Side-chain changes in a minibinder against a head-tail adaptor protein

The target was a head-tail adaptor protein from Eubacteriales, or possibly one domain of it, with the sequence: MSSWEADLFALTYEDRMSVKRHVEKTDEETGISNFNESIPVLDNIPCALSQKNEPTIGGDFPSIISTHRIFARPENDIKAGDLISVKRFSRVYEFVASEPFYYVSHVEIPVEKKERL

The starting design was a 63-residue minibinder with the sequence: GFSFLSRREKREAKRINRKIIRGIKKRLRALKHKPKTWVNEFLEEKYRMGLKIVRRVVRELSQ

Co-folded model of the target and the binder:
Amino acid sequence: MSSWEADLFALTYEDRMSVKRHVEKTDEETGISNFNESIPVLDNIPCALSQKNEPTIGGDFPSIISTHRIFARPENDIKAGDLISVKRFSRVYEFVASEPFYYVSHVEIPVEKKERL
Amino acid sequence: GFSFLSRREKREAKRINRKIIRGIKKRLRALKHKPKTWVNEFLEEKYRMGLKIVRRVVRELSQ
Repeated sequence: MSSWEADLFALTYEDRMSVKRHVEKTDEETGISNFNESIPVLDNIPCALSQKNEPTIGGDFPSIISTHRIFARPENDIKAGDLISVKRFSRVYEFVASEPFYYVSHVEIPVEKKERL
Repeated sequence: GFSFLSRREKREAKRINRKIIRGIKKRLRALKHKPKTWVNEFLEEKYRMGLKIVRRVVRELSQ
């Protein structure tokens, strides 16, 4: 039985995340490795995507900076570098995860919007 | 509704959910004395949402 708090918070998770993880592939002739390939590791997991928008102050560029975190049940194994897609209603948002923080009630996953090529 | 539960089952369910309510209130009181960090605001929000849900369950068990 998980924490009563994890169960309680899960009642409120309305977003869904799917997670892919980079795998190492090594060229046998050169010994050079890359992480261009990814595999799915979690699918359609309840979560809460949280965003804060803050204006820059006194810098060279007046702008709004958005930061994001994802909250989910603590049983979800997330690793830094994971590719996370979050579905909220009909919208899909793409992120790259930083090192997650685990609590008895949830996992907190700092994420950054994935840079487009 | 909870009409499928016996009177005894409803009483036990109410007891369990009221214990959860007390736990939520304890956590919210502790959070009042903590800085308003992102995590603490998230926790407060989730405890308040949970409190609303569990209070509704207790009301429905009482009907």

The site had a helical part, running through target Trp4, Glu5, Leu8, Phe9, Leu11 and Thr12 to the loop residue Tyr13, and a strand part that included Ser50 to Lys52, Thr67 to Arg69, Phe71, Tyr103, His106 and Glu108. The binder's first helix met the helical part through Ile20, Ile24 and Arg27. Its second helix spanned both parts, with Trp38 and Glu41 on the strands, Phe42 between the two, and Leu43, Lys46, Tyr47, Met49 and Ile53 along the target helix.

All structures and effects described here were model-based predictions, and none was tested by experiment. Each variant carried one mutation in the binder and was compared with the best design so far, initially the starting design.

The mutation E41K, in the second helix, was predicted to weaken binding. Glu41 had formed a salt bridge with target Lys52, whereas the lysine found no lasting partner. Nearby, binder Trp38 lost its hydrogen bond to target Ser50 and its contact with His68. Placing a positive charge next to another probably turned attraction into repulsion and unsettled this end of the helix.

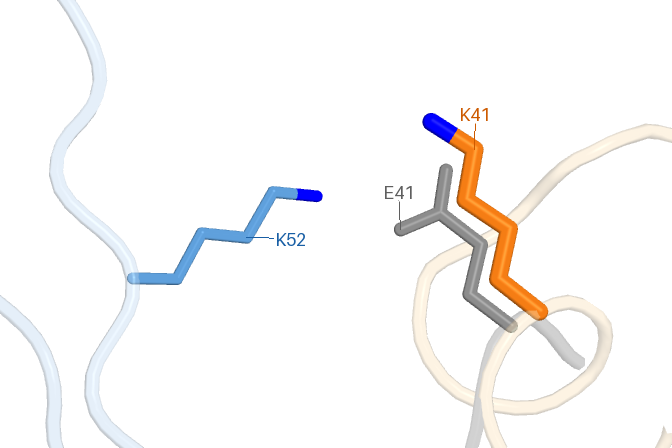
E41K beside target Lys52, with the old side chain in gray, the new one in orange and target residues in blue, as in all close-ups. These views use one predicted model apiece and draw its polar contacts as dashes; the text counts only contacts that most of the models share.

F42Q was strongly disfavored by the calculation. In the second helix, Phe42 had rested among the rings of target Phe9, Phe71 and His106. With glutamine there, the binder could not be placed reliably on the target. A flexible, polar amide was presumably a poor substitute for a flat hydrophobic ring in such aromatic surroundings.

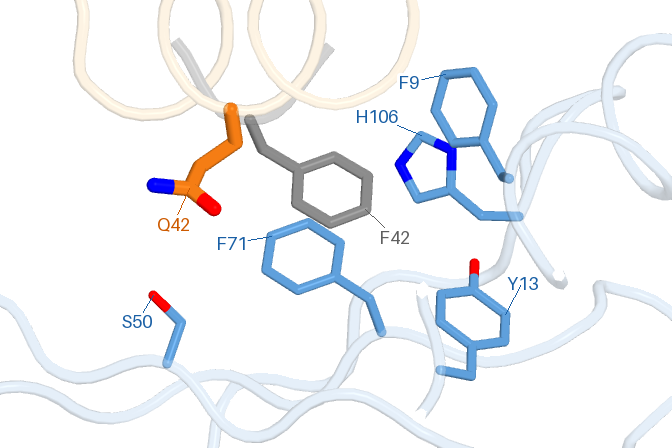
F42Q with target Phe9, Tyr13, Ser50, Phe71 and His106.

R27P, in the first helix, was predicted to diminish binding sharply. Arg27 had been paired with target Glu5 in a salt bridge, and the variant gave no dependable model of the complex. Proline removed the charge, but it also lacks the backbone NH that a helix needs, so the cost could have come from the lost bridge, a distorted helix or both.

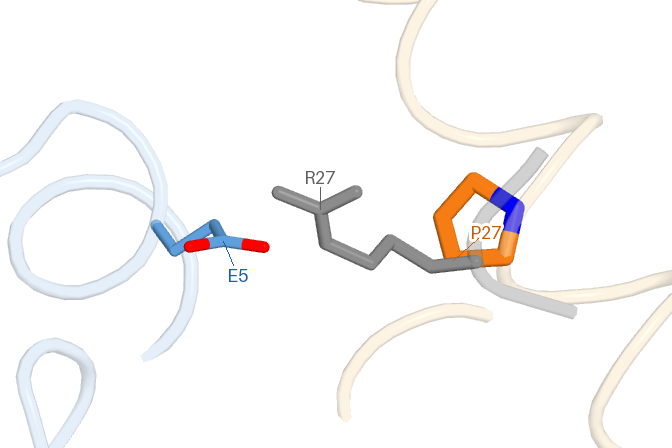
R27P with target Glu5.

Shortening a side chain in the second helix with I53V was computed to be unfavorable. Ile53 had lain against target Leu11, which valine only grazed. The two residues are both hydrophobic and branched, so the likely cause was the shorter reach of valine, which has one carbon fewer.

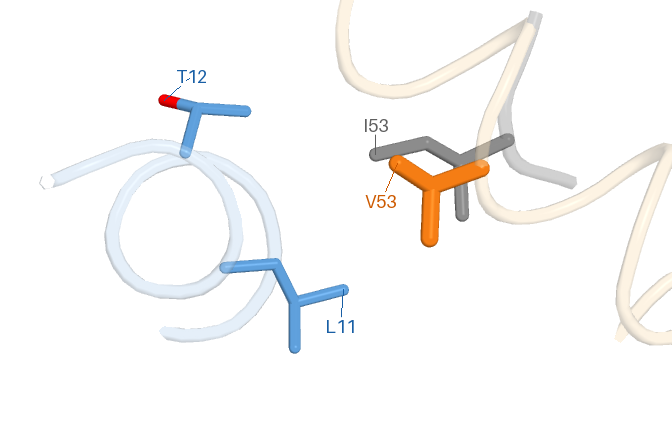
I53V with target Leu11 and Thr12.

For Y47I, also in the second helix, the prediction was much weaker binding. Tyr47 had done two jobs, leaning against target Glu5 and Phe9 while hydrogen bonding to Glu5. The variant's position on the target was uncertain. Isoleucine kept the hydrophobic character but offered neither a ring nor a hydroxyl, and either absence may have mattered.

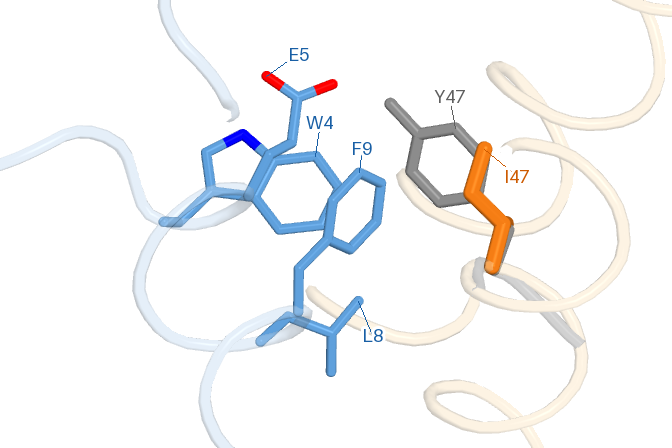
Y47I, with the variant laid onto the earlier design's pose, beside target Trp4, Glu5, Leu8 and Phe9.

G23A, in the first helix, was predicted to strengthen binding. Gly23 had made only marginal contact with target Trp4, while the alanine methyl group settled against it, alongside binder Ile20 and Ile24. It probably filled a small gap, and alanine also suits a helix better than glycine does. This variant became the best design so far, and Ala23 was carried forward.

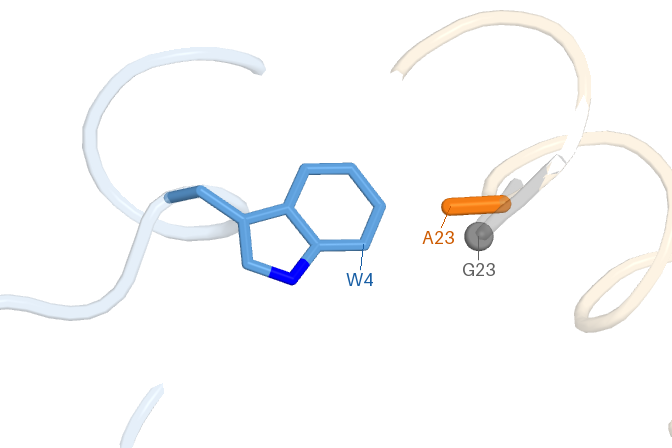
G23A with target Trp4.

The calculation strongly disfavored Y47L. The contacts of Tyr47 with target Glu5 and Phe9 again gave way to a complex that could not be modelled with confidence. Leucine is generally more comfortable in a helix than isoleucine, so their shared result pointed to the missing ring or hydroxyl more than to helix stability.

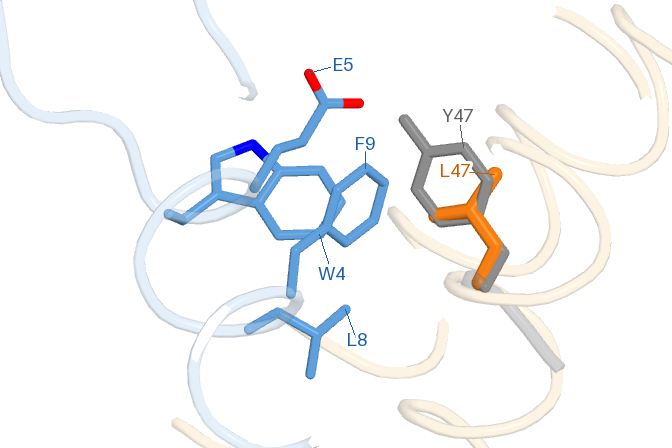
Y47L with target Trp4, Glu5, Leu8 and Phe9.

V54F, in the second helix, was computed to be highly unfavorable. Val54 had only brushed target Leu8. The phenylalanine reached both Trp4 and Leu8, and binder Met49 also gained contact with Leu8, but binder Ile24 lost Leu8 and Ile53 lost Leu11. The bulky ring appeared to win its contacts by displacing hydrophobic pairings that already fitted well.

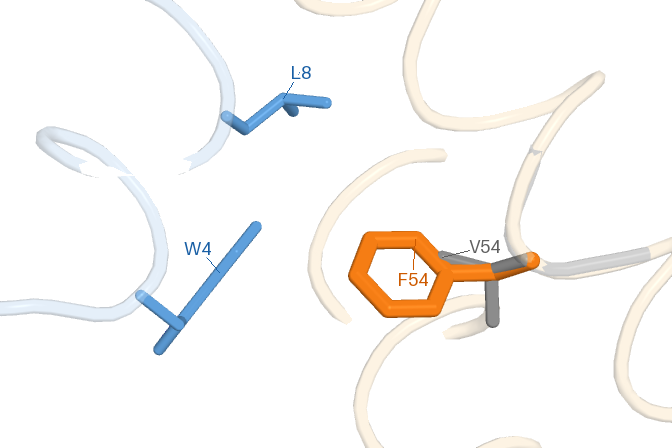
V54F, with the old binder laid onto the new pose, beside target Trp4 and Leu8.

Made again on the design containing Ala23, E41K was predicted to weaken binding greatly. The salt bridge to target Lys52 disappeared as before, and the lysine made no consistent contact. No other losses accompanied it, so the contacts did not explain the larger penalty, although both results agreed with a preference for negative charge here.

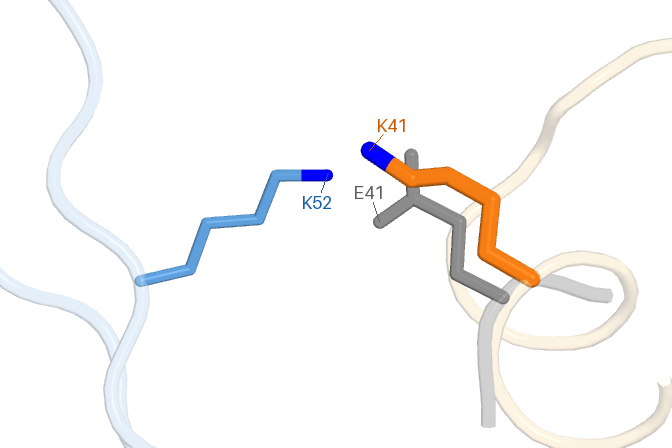
E41K with target Lys52.

I20F, in the first helix, was disfavored by the calculation. Isoleucine and phenylalanine each lay against target Trp4, leaving the difference unexplained by the contacts. An aromatic partner might seem natural for tryptophan, but the larger, flatter side chain may have fitted this spot less closely.

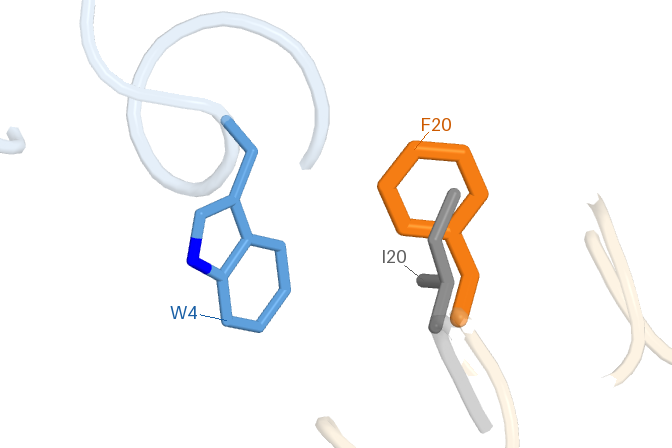
I20F with target Trp4.

Binding was predicted to diminish with W38Q. From the second helix, Trp38 had spread across target Ser50, Gln51, Lys52, Thr67, His68 and Arg69, with a hydrogen bond to Ser50. Glutamine kept that bond and added one to Arg69, but otherwise lay only against Lys52 and Arg69. The added hydrogen bond evidently did not make up for the broad coverage of the indole ring.

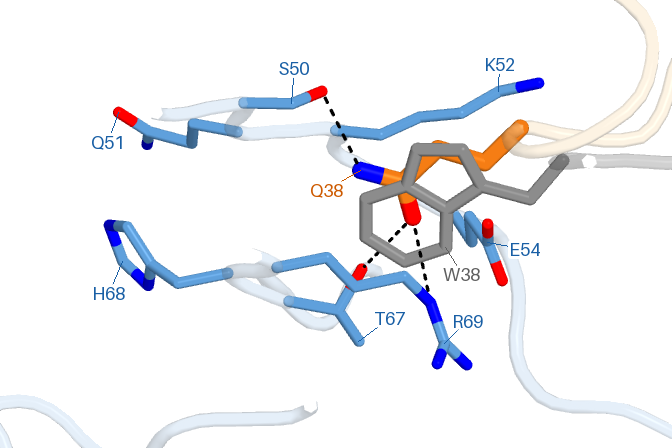
W38Q with target Ser50, Gln51, Lys52, Thr67, His68 and Arg69.

At the same position, W38T was computed to be very unfavorable. Threonine retained contact only with target Arg69 and formed no hydrogen bond to Ser50. The order of tryptophan, then glutamine, then threonine suggested that this stretch of strands rewarded a side chain able both to cover the surface and to reach Ser50.

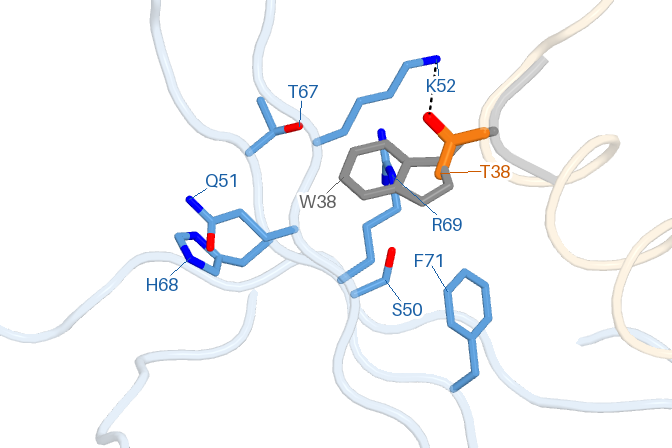
W38T with target Ser50, Gln51, Lys52, Thr67, His68, Arg69 and Phe71.

F42Y was predicted to weaken binding severely. In the best design so far, Phe42 touched target Tyr13 as well as Phe9, Phe71 and His106. Adding just a hydroxyl left the binder without a trustworthy placement. The pocket may have lacked room for the extra oxygen, or a partner to satisfy it once buried.

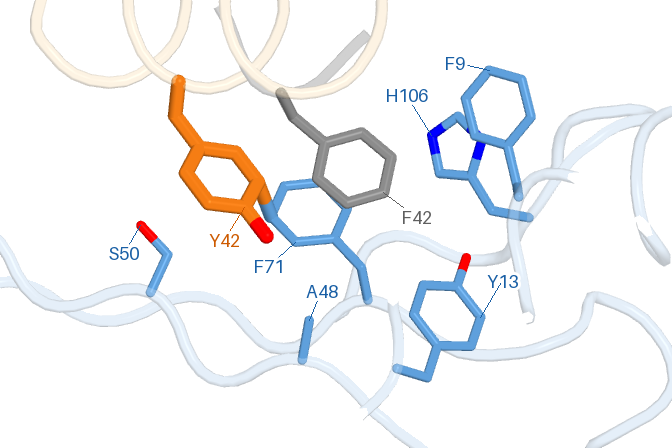
F42Y with target Phe9, Tyr13, Ala48, Ser50, Phe71 and His106.

The calculation disfavored I24L, in the first helix. Leucine preserved the contacts of Ile24 with target Trp4 and Leu8, while binder Trp38 gained Phe71 and binder Val54 gained Leu8. These gains did not account for the outcome. The different branching of leucine may have given a poorer fit despite the wider set of contacts.

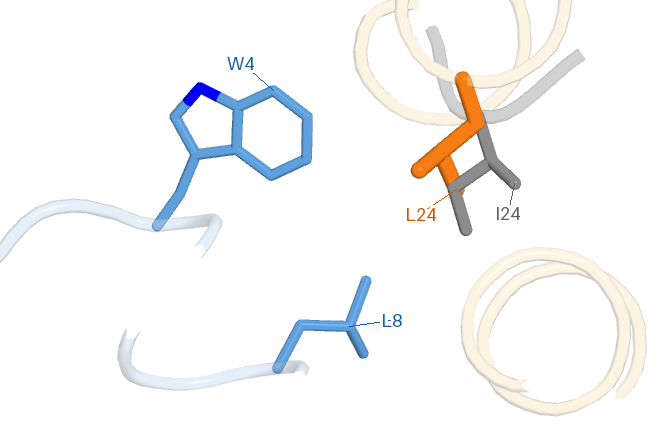
I24L with target Trp4 and Leu8.

Enlarging position 53 with I53Y was predicted to diminish binding. Tyrosine still met target Leu11, as isoleucine had, but gained no new partner. Taken with the valine variant, this suggested that Leu11 was best matched by an aliphatic side chain of intermediate size, although the contacts alone did not show why tyrosine fared worse.

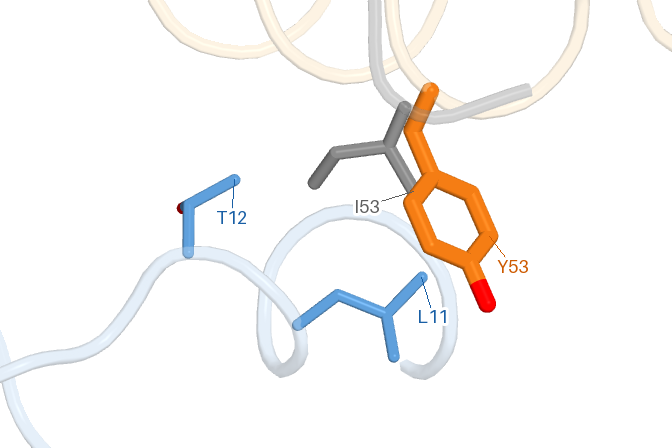
I53Y with target Leu11 and Thr12.

F42L was computed to be strongly unfavorable. With leucine in place of the ring that joined target Phe9, Tyr13, Phe71 and His106, the model again settled on no reliable arrangement. Neither the hydrophobicity of leucine nor the aromaticity of tyrosine had been enough, which implied that the pocket depended on the particular size and shape of phenylalanine.

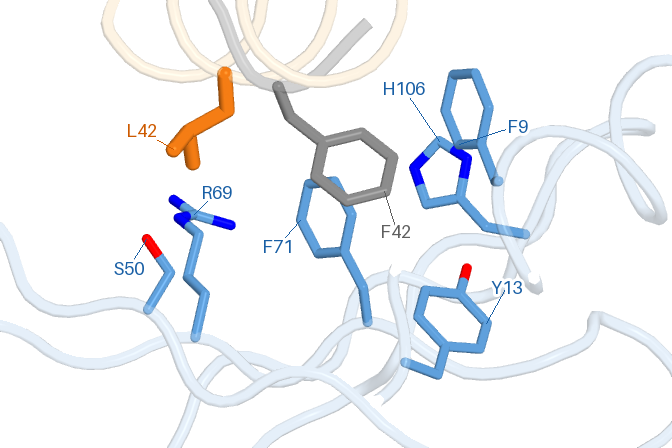
F42L with target Phe9, Tyr13, Ser50, Arg69, Phe71 and His106.

K46R, in the second helix, was predicted to boost binding. Lys46 had lain along target Phe9, Thr12 and Tyr13 and hydrogen bonded to Thr12. Arginine gave up some of that packing, but stayed against Phe9, kept a hydrogen bond to Thr12 and added one to its backbone. The charge was unchanged, so the gain probably came from the guanidinium group, which can donate several hydrogen bonds where the target helix ends. Arg46 joined Ala23 in the best design so far.

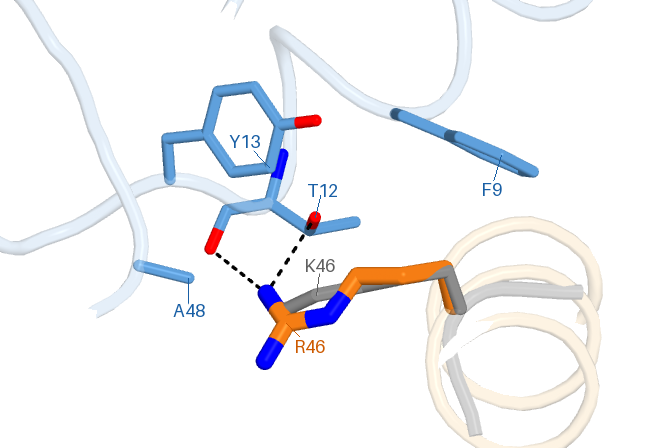
K46R with target Phe9, Thr12, Tyr13 and Ala48.

With M49K, one turn farther along, predicted binding was essentially unchanged. Lysine lay against target Thr12 as methionine had, and binder Arg46 picked up a contact with Tyr13. The carbon chain of lysine could presumably stand in for methionine while its charge remained exposed. With no clear advantage to the mutation, Met49 was retained.

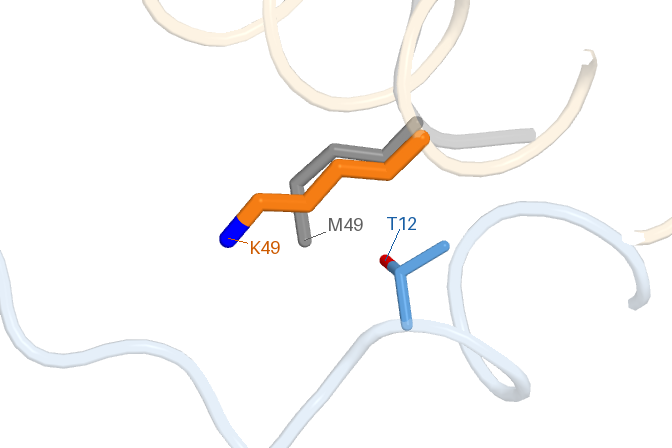
M49K with target Thr12.

V39N, in the second helix, was favored by the calculation. Val39 had only skimmed target Arg69, Tyr103, His106 and Glu108. Asparagine came up against Tyr103 and Glu108 and hydrogen bonded to His106, while binder Trp38 gained Phe71 and binder Leu43 gained His106. A small amide seemed better suited than valine to this polar patch, and may have seated the helix more closely. Asn39 was kept.

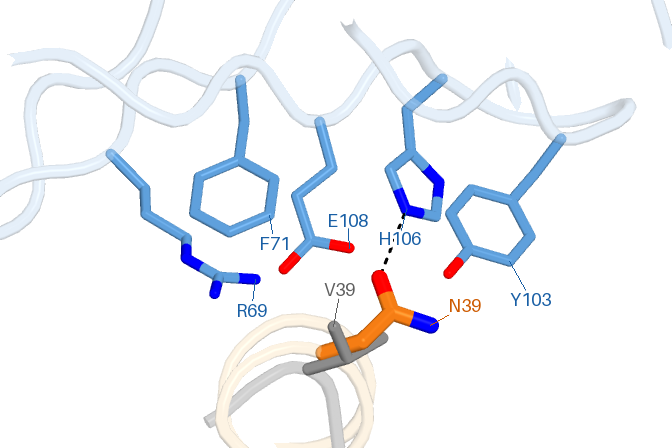
V39N with target Arg69, Phe71, Tyr103, His106 and Glu108.

The best design overall combined G23A, K46R and V39N. It was predicted to bind far more strongly than the starting design, and its interface was modelled with confidence. Its sequence was: GFSFLSRREKREAKRINRKIIRAIKKRLRALKHKPKTWNNEFLEERYRMGLKIVRRVVRELSQ

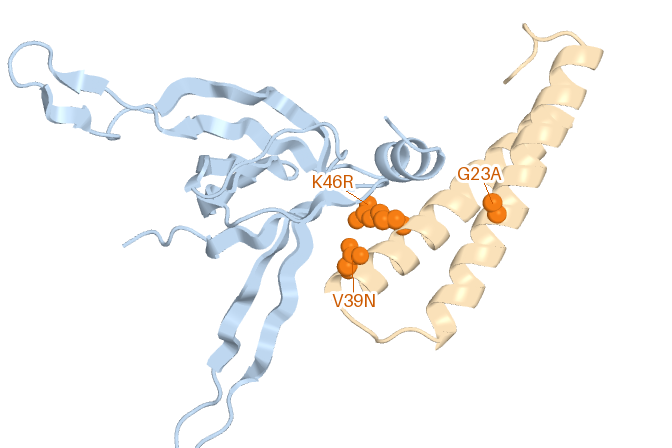
The whole final complex, with the target in pale blue, the binder in pale orange and the side chains that differ from the start as orange spheres.

Taken together, the predictions favored a binder built around three aromatic residues: Trp38 across the target strands near Ser50, Phe42 among target Phe9, Tyr13, Phe71 and His106, and Tyr47 against target Glu5 and Phe9. Around these, they favored an acidic residue at binder position 41 facing target Lys52, and retention of Arg27 opposite target Glu5, although only proline was tried in its place. Along the target helix they preferred closely fitting aliphatic side chains, with Ile20, Ala23 and Ile24 at target Trp4 and Leu8, and Ile53 at target Leu11. Position 49 accepted either methionine or lysine.

The predicted gains came from modest changes beside the aromatic anchors and the hydrophobic patch: a methyl group against target Trp4, an arginine bonding to the backbone of Thr12, and an amide bonding to His106. The calculations argued against replacing the anchors, even conservatively, and against a positive charge facing Lys52, proline within the first helix, a shorter side chain at position 53, or bulky rings at binder positions 20, 53 and 54. New contacts were not enough in themselves, and were best added where the established ones stayed largely intact.